# Side-chain swaps in a nanobody against a putative Se/S carrier protein

The target, a putative Se/S carrier protein-like domain-containing protein from Eubacteriales: MPEYVVLFYTHSGAIKFDRKAKKKGCRAELMPVPRKLSSNCGVSAKIQLDGSIHELIDDEIEKIYLICEKEYQLTYSHE

The starting nanobody (VHH): QVQLVESGGGLVQAGDSLRLSCAASGRGSSRLNMAWFRQAPGKEREFVAAINSRGTTTYYADSVRGRFTISKDNAKNTVNLRMNSLKSEDTAIYYCAATLLNLENGPGSESLYAYWGQGTQVTVSS

Modelled complex:
């Protein structure tokens, strides 16, 4: 099952994401941004899901990385 | 919310050219990366071509490289597939597909695409 790290512009974006994931039956883990990744906000979310992450994307999300064998692969960027 | 509408399919003879168009509409549709897939009778749907939302980076399946050209009209938010030197094996239903996700890690996976059109039939007779 794919696992992702989601980066946000703000803390409120992370909280919104956590609530949105719960509504879709997914579990998100809010955590500090991993040291290998850079972010303007110190909070990230780790989430594992069996579907498309598309339905969780909103304007508060800065970037999304796919976790592949302990490496991070950029798969979405808001710009 | 996002809608993709294909047009331009039809019946042509081998060696002819045809242009397919896919118009994207809805909130956020201008940021979509877009692709064409096709499905021949009795076969699995396969990747044809993709283009990023800016229209600057393109990808092609080996079977169509050099014959097909994908392009994007950003003003109309429309992706075109120009198909030259058509062969009978190009006969298929052609589907427009779209994603917000980056294409660089493999545009050919159907699971990358969240939005799909209804398809347009292309038939190439000998």
């Amino acid at each position: 099952m794919p696992e992702y790290v989601v980066l946000f512009y703000t803390h409120s974006g992370a909280i919104k994401f956590d609530r949105k994931a719960k509504k879709k039956g997914c579990r998100a883990e809010l955590m500090p941004v991993p040291r290998k990744l850079s972010s303007n906000c110190g909070v990230s979310a780790k989430i594992q899901l069996d579907g498309s992450i598309h339905e969780l994307i909103d304007d508060e999300i800065e970037k999304i990385y796919l976790i592949c064998e302990k490496e991070y692969q950029l798969t979405y960027s808001h710009e | 919310q996002v809608q993709l509408v294909e047009s331009g399919g039809g019946l042509v003879q081998a060696g002819d050219s045809l242009r397919l168009s896919c118009a994207a509409s809805g909130r956020g549709s201008s940021r979509l990366n877009m692709a064409w897939f096709r499905q021949a009778p009795g076969k699995e749907r396969e990747f044809v071509a993709a283009i990023n939302s800016r229209g600057t980076t393109t990808y092609y399946a080996d079977s169509v490289r050099g014959r097909f050209t994908i392009s994007k009209d950003n003003a109309k938010n429309t992706v075109n597939l120009r198909m030259n030197s058509l062969k009978s094996e190009d006969t298929a239903i052609y589907y427009c597909a779209a994603t917000l996700l980056n294409l660089e890690n493999g545009p050919g996976s159907e699971s990358l695409y969240a939005y799909w059109g209804q398809g347009t039939q292309v038939t190439v007779s000998s």

The site includes a target helix (G51 to E55), strand residues Y4 and Q73 to S77, and loop residues I57, H78 and E79. The starting binder meets it through CDR3: T99, L100, L101 and A114 gather around target H54, while N102 and N105 lie along the strand. Numbering runs sequentially along each chain, without an antibody scheme.

All structures and outcomes here are computed predictions, untested by experiment. Each candidate is compared with the parent sequence, meaning the best design so far.

## N102->S and N105->T

What happens when two CDR3 asparagines become small hydroxyl residues? N102->S with N105->T is expected to reduce affinity, so the parent sequence stays.

In the parent, binder N102 pairs backbone to backbone with target T75, and N105 rests against target Q73 while hydrogen bonding to the backbone of L74. The candidate has no reliable modelled pose. Shorter side chains may support this stretch less well, but neither swap is tested alone.

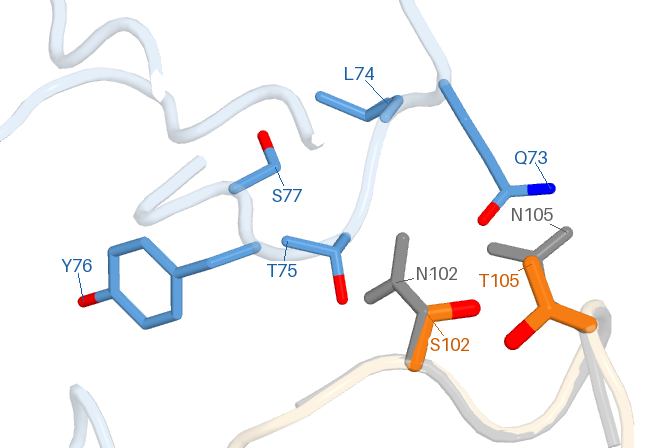
N102->S and N105->T on the parent's pose, with old side chains gray, new ones orange and target Q73 to S77 blue. Each close-up shows one of several predicted models, with close polar atoms joined by dashes; some don't hold up in repeat predictions, and the text doesn't count them.

## N105->I and A114->Y

How do an isoleucine and a tyrosine fare in CDR3? Together, N105->I and A114->Y are expected to enhance affinity, and both carry forward.

Binder I105 trades the asparagine's contacts for packing against target T75. Where alanine touched only target H54, Y114 also lies against E55 and hydrogen bonds to it. Elsewhere, binder R31 gains a hydrogen bond to the target's H78 backbone and Y115 meets target H54, though T99 loses its bond to that histidine. Broader helix coverage plausibly helps, but the credit belongs to the pair.

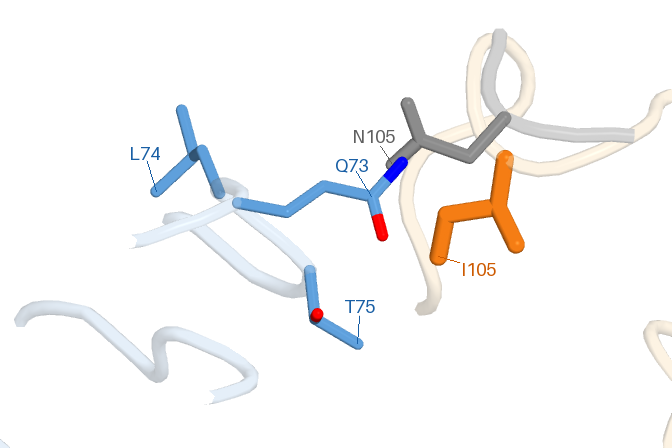
N105->I beside target Q73, L74 and T75.

## T99->Q

What does a longer polar residue do at binder position 99? T99->Q is expected to reduce affinity greatly and is dropped.

The threonine only grazes target H54, yet with glutamine the binder cannot be placed with confidence. So light a contact does not explain the loss; perhaps a compact residue helps shape CDR3.

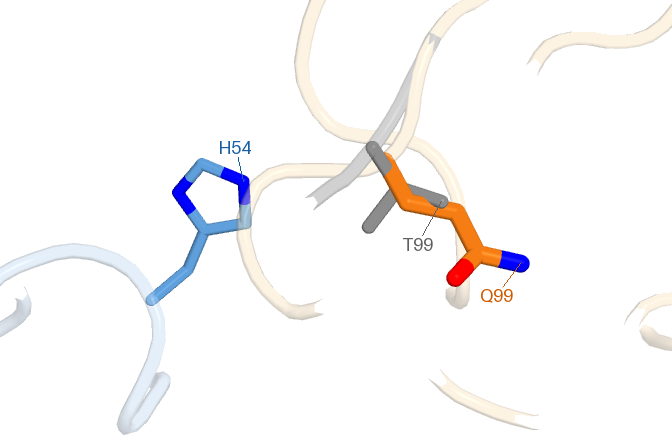
T99->Q on the parent's pose, near target H54.

## R27->Y and R31->H

What if two CDR1 arginines become rings? A large drop in affinity is expected from R27->Y with R31->H, and neither is kept.

Binder R27 just brushes target D59, whereas R31 hydrogen bonds to target Y76 and the H78 backbone and leans on H78. No dependable pose emerges for the candidate. Losing R31 seems the likelier cause, although the paired swap cannot establish that.

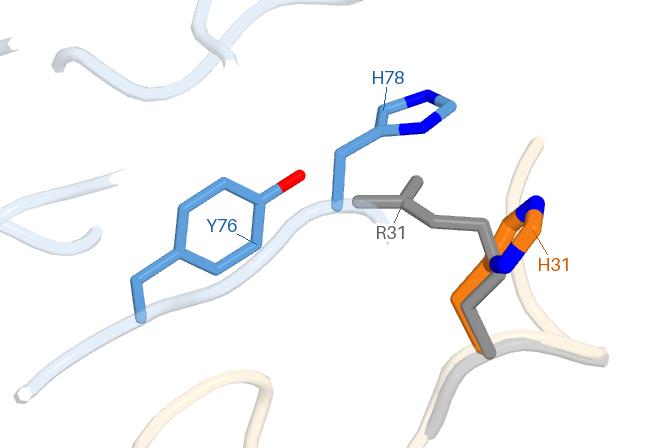
R31->H on the parent's pose, with target Y76 and H78.

## Y115->I

How does a branched aliphatic residue do at binder position 115? Y115->I is expected to reduce affinity sharply, so tyrosine stays.

The parent's ring sits against target H54, and the candidate's placement is uncertain. A flat aromatic face may suit the histidine better than a branched chain does.

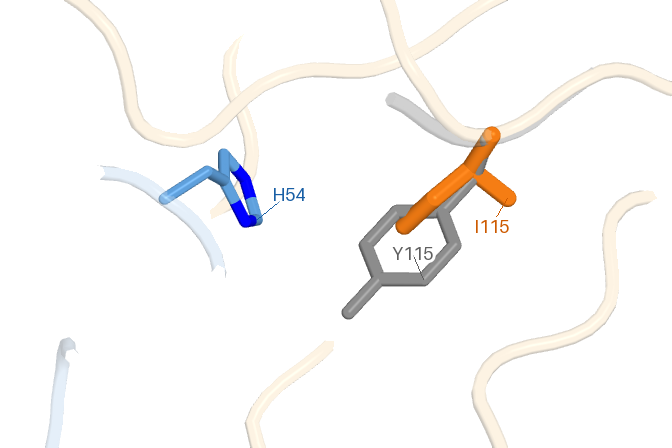
Y115->I on the parent's pose, beside target H54.

## L101->F

What follows when binder leucine 101 becomes aromatic? L101->F is expected to enhance affinity and joins the parent sequence.

Leucine touches target I53, H54 and T75. Phenylalanine keeps these and reaches Y4 and Y76, suggesting that it better fills the space between helix and strands. Binder T99 regains its hydrogen bond to target H54, and Y114 spreads onto target G51 and S52. In exchange, binder R31 and N102 lose hydrogen bonds to the target backbone at H78 and L74, respectively.

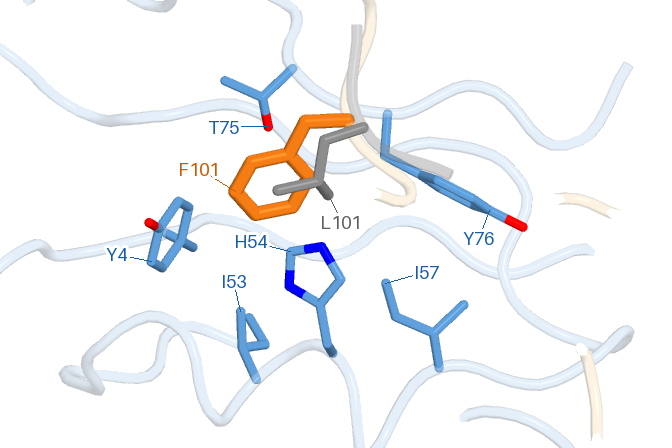
L101->F among target Y4, I53, H54, I57, T75 and Y76.

## Y115->L

How does leucine compare with tyrosine at binder position 115? Y115->L is expected to reduce affinity greatly and is set aside.

The ring that meets target H54 is removed, and no convincing complex results. With isoleucine faring similarly, hydrophobicity alone appears insufficient here.

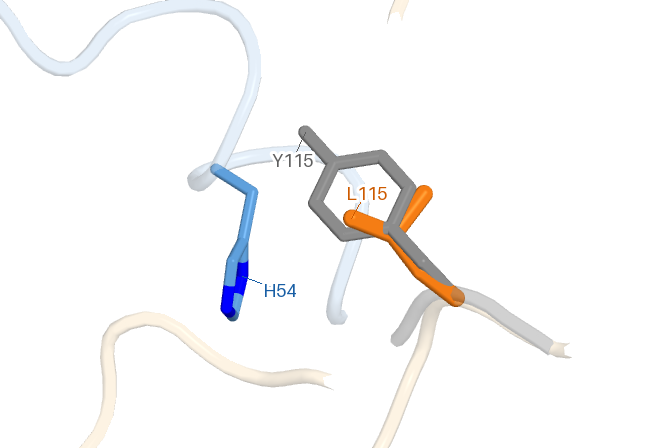
Y115->L on the parent's pose, beside target H54.

## R31->D

What does reversing a CDR1 charge do? Much weaker affinity is predicted for R31->D, so arginine remains.

In this parent, binder R31 lies against target Y76 and hydrogen bonds to it. The aspartate candidate has no settled pose. Its side chain is far shorter, lacks arginine's hydrogen bond donors and might be repelled by nearby target D59.

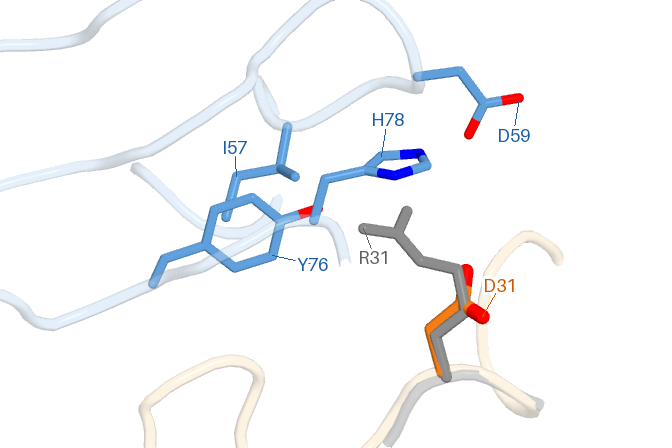
R31->D on the parent's pose, with target I57, D59, Y76 and H78.

## Y114->H

What is the effect of a smaller ring at binder position 114? Y114->H is expected to reduce affinity substantially, leaving the parent sequence unchanged.

Tyrosine covers target G51, S52, H54 and E55 and hydrogen bonds to E55. With histidine, the binding arrangement is uncertain, possibly because the smaller ring cannot span that surface.

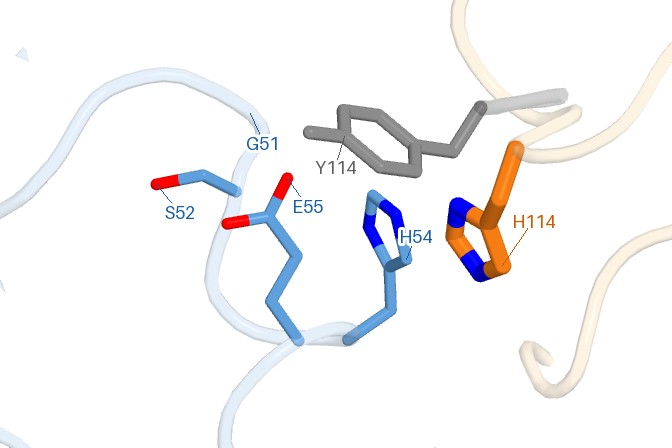
Y114->H with target G51, S52, H54 and E55.

## N102->L

What if binder position 102 turns nonpolar at a similar size? N102->L is expected to enhance affinity and is adopted.

The backbone hydrogen bond with target T75 survives, as it needs no side-chain amide, and packing extends from T75 to L74. Leucine probably makes a better neighbour for that nonpolar residue. Binder R31 also returns to target H78, touching it and bonding to its backbone.

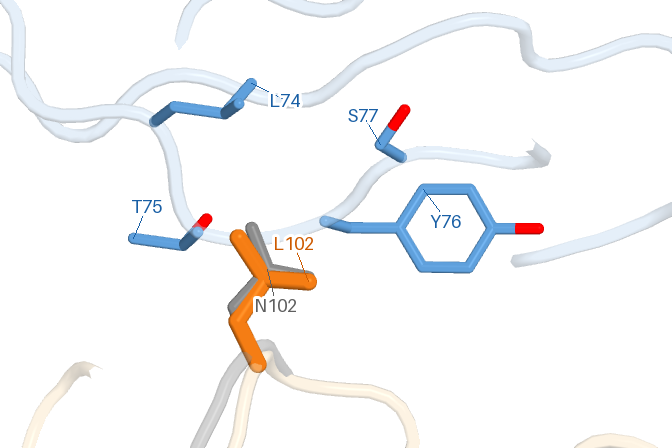
N102->L along target L74 to S77.

## Y114->L

How does an aliphatic residue fare at binder position 114? Y114->L is expected to reduce affinity steeply and is not kept.

Tyrosine lies across target G51, S52, H54 and E55, while leucine yields no trustworthy pose. This partly polar surface may need a broad ring with a polar tip.

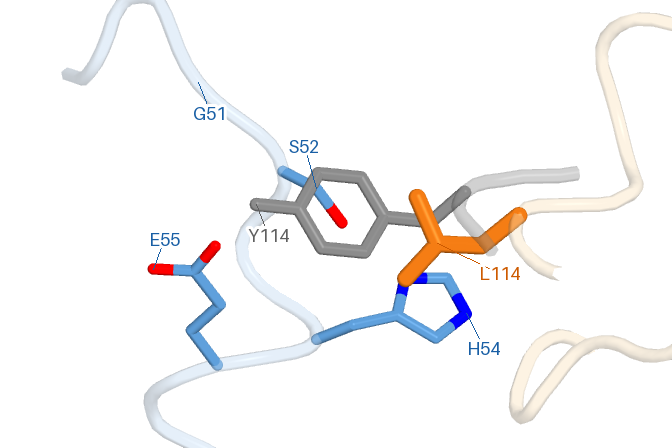
Y114->L with target G51, S52, H54 and E55.

## S109->D

What does a negative charge do at binder position 109? S109->D is expected to enhance affinity, and the candidate becomes the parent sequence.

Neither serine nor aspartate makes lasting contact with the target, so direct contacts do not explain the gain. Binder R31 adds a hydrogen bond to target H78, and an indirect effect on loop shape is possible.

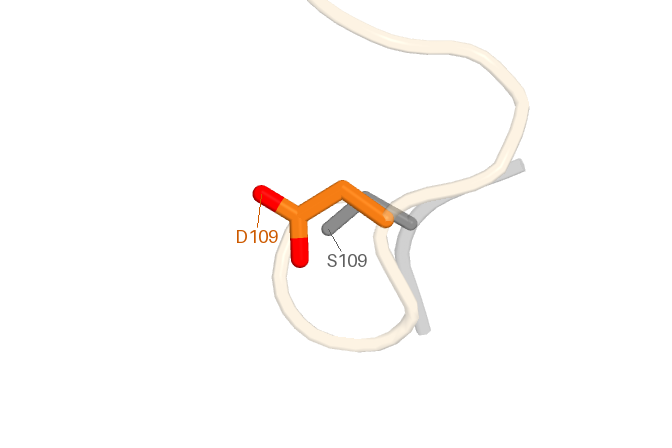
S109->D, with no target residue near enough to draw.

## R31->K and T99->I

What if one swap preserves charge and another preserves branching? R31->K with T99->I is expected to reduce affinity greatly, and both are discarded.

Binder R31 hydrogen bonds to target Y76 and H78, and T99 to target H54. The candidate cannot be positioned reliably. Lysine lacks arginine's wide, flat array of donors, and isoleucine lacks threonine's hydroxyl; either or both could be responsible.

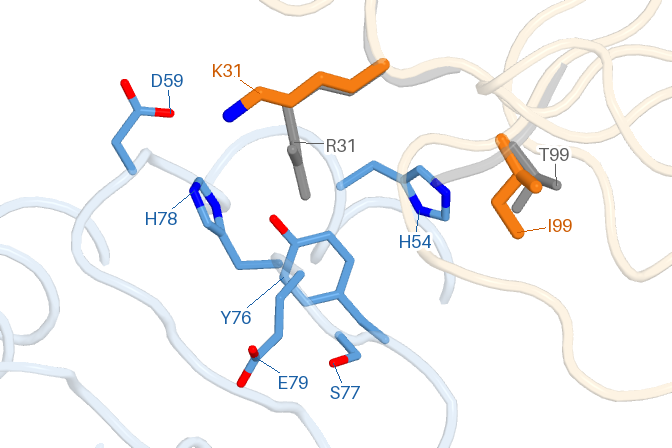
R31->K and T99->I on the parent's pose, with target H54, D59 and Y76 to E79.

## Y114->E

How does an acid do at binder position 114? Predicted affinity falls far with Y114->E, so tyrosine is retained.

The swap removes the ring covering the target helix and the hydroxyl bonded to target E55, leaving no clear pose. Repulsion from E55 may contribute, but histidine and leucine also fare badly, which points to the loss of tyrosine itself.

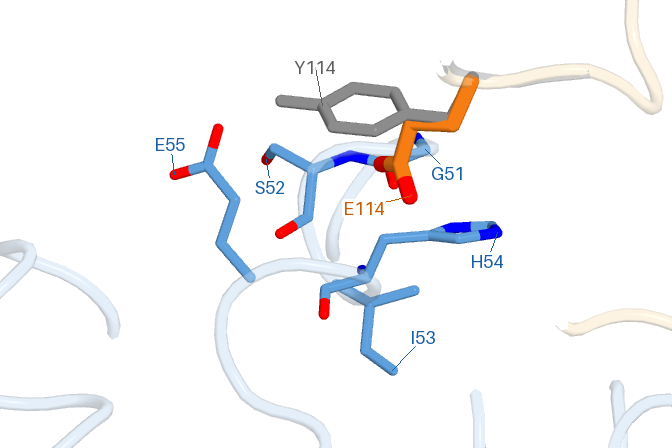
Y114->E on the parent's pose, along target G51 to E55.

## L102->F

What does extra bulk do at binder position 102? L102->F is expected to reduce affinity sharply, and leucine stays.

Phenylalanine preserves the packing against target L74 and T75 and the backbone bond with T75, and it also reaches Y76 and S77. Meanwhile, binder R31 loses a hydrogen bond to target H78. The ring may disturb that neighbourhood, though the contacts hardly account for so large a drop. Touching more of the target does not guarantee a better design.

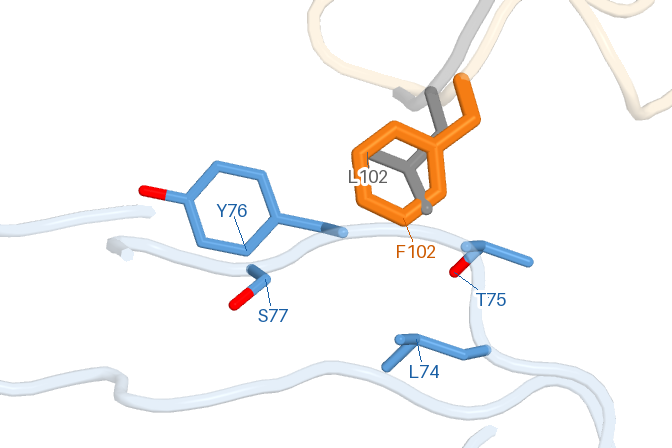
L102->F along target L74 to S77.

## I105->W and Y114->Q

What happens when CDR3 gains one ring and gives up another? I105->W with Y114->Q is expected to reduce affinity greatly, so neither carries forward.

In the parent, binder I105 touches target T75, while Y114 covers the helix and bonds to target E55. The candidate's pose is unresolved. The other replacements of Y114 suggest that glutamine could explain the loss, leaving tryptophan's own effect unknown.

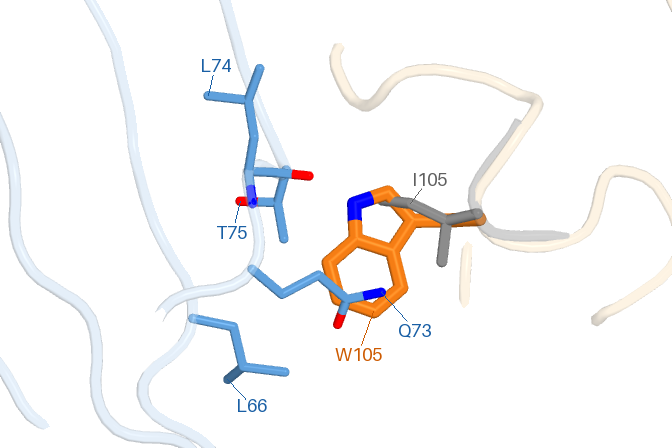
I105->W on the parent's pose, near target L66, Q73, L74 and T75.

## The resulting design

The best design combines L101->F, N102->L, N105->I, S109->D and A114->Y. Its interface is confidently modelled, and its affinity is expected to be far higher than at the start.

Its sequence: QVQLVESGGGLVQAGDSLRLSCAASGRGSSRLNMAWFRQAPGKEREFVAAINSRGTTTYYADSVRGRFTISKDNAKNTVNLRMNSLKSEDTAIYYCAATLFLLEIGPGDESLYYYWGQGTQVTVSS

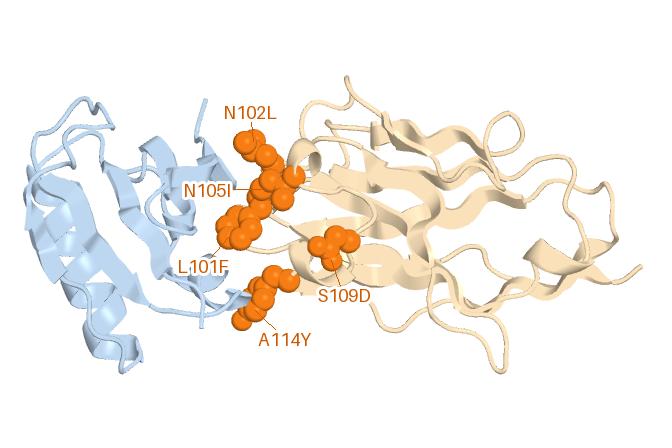
The whole final complex, with the target pale blue, the binder pale orange and side chains that differ from the start as orange spheres.

## What this target wants from a binder

Around target H54, the predictions favor aromatic binder residues: F101 between helix and strands, Y114 across the helix to E55, and Y115 against the histidine. Binder T99 and the L100 backbone supply hydrogen bonds to that same histidine.

Along the strand, they favor a medium-sized nonpolar residue at binder position 102, backbone-paired with target T75, and arginine at 31 to reach target Y76 and H78. Binder I105 is supported only as part of a pair, and D109 seems to help indirectly.

They disfavor replacing binder Y114 with histidine, leucine or glutamate, making 115 aliphatic, and placing aspartate at 31, glutamine at 99 or phenylalanine at 102.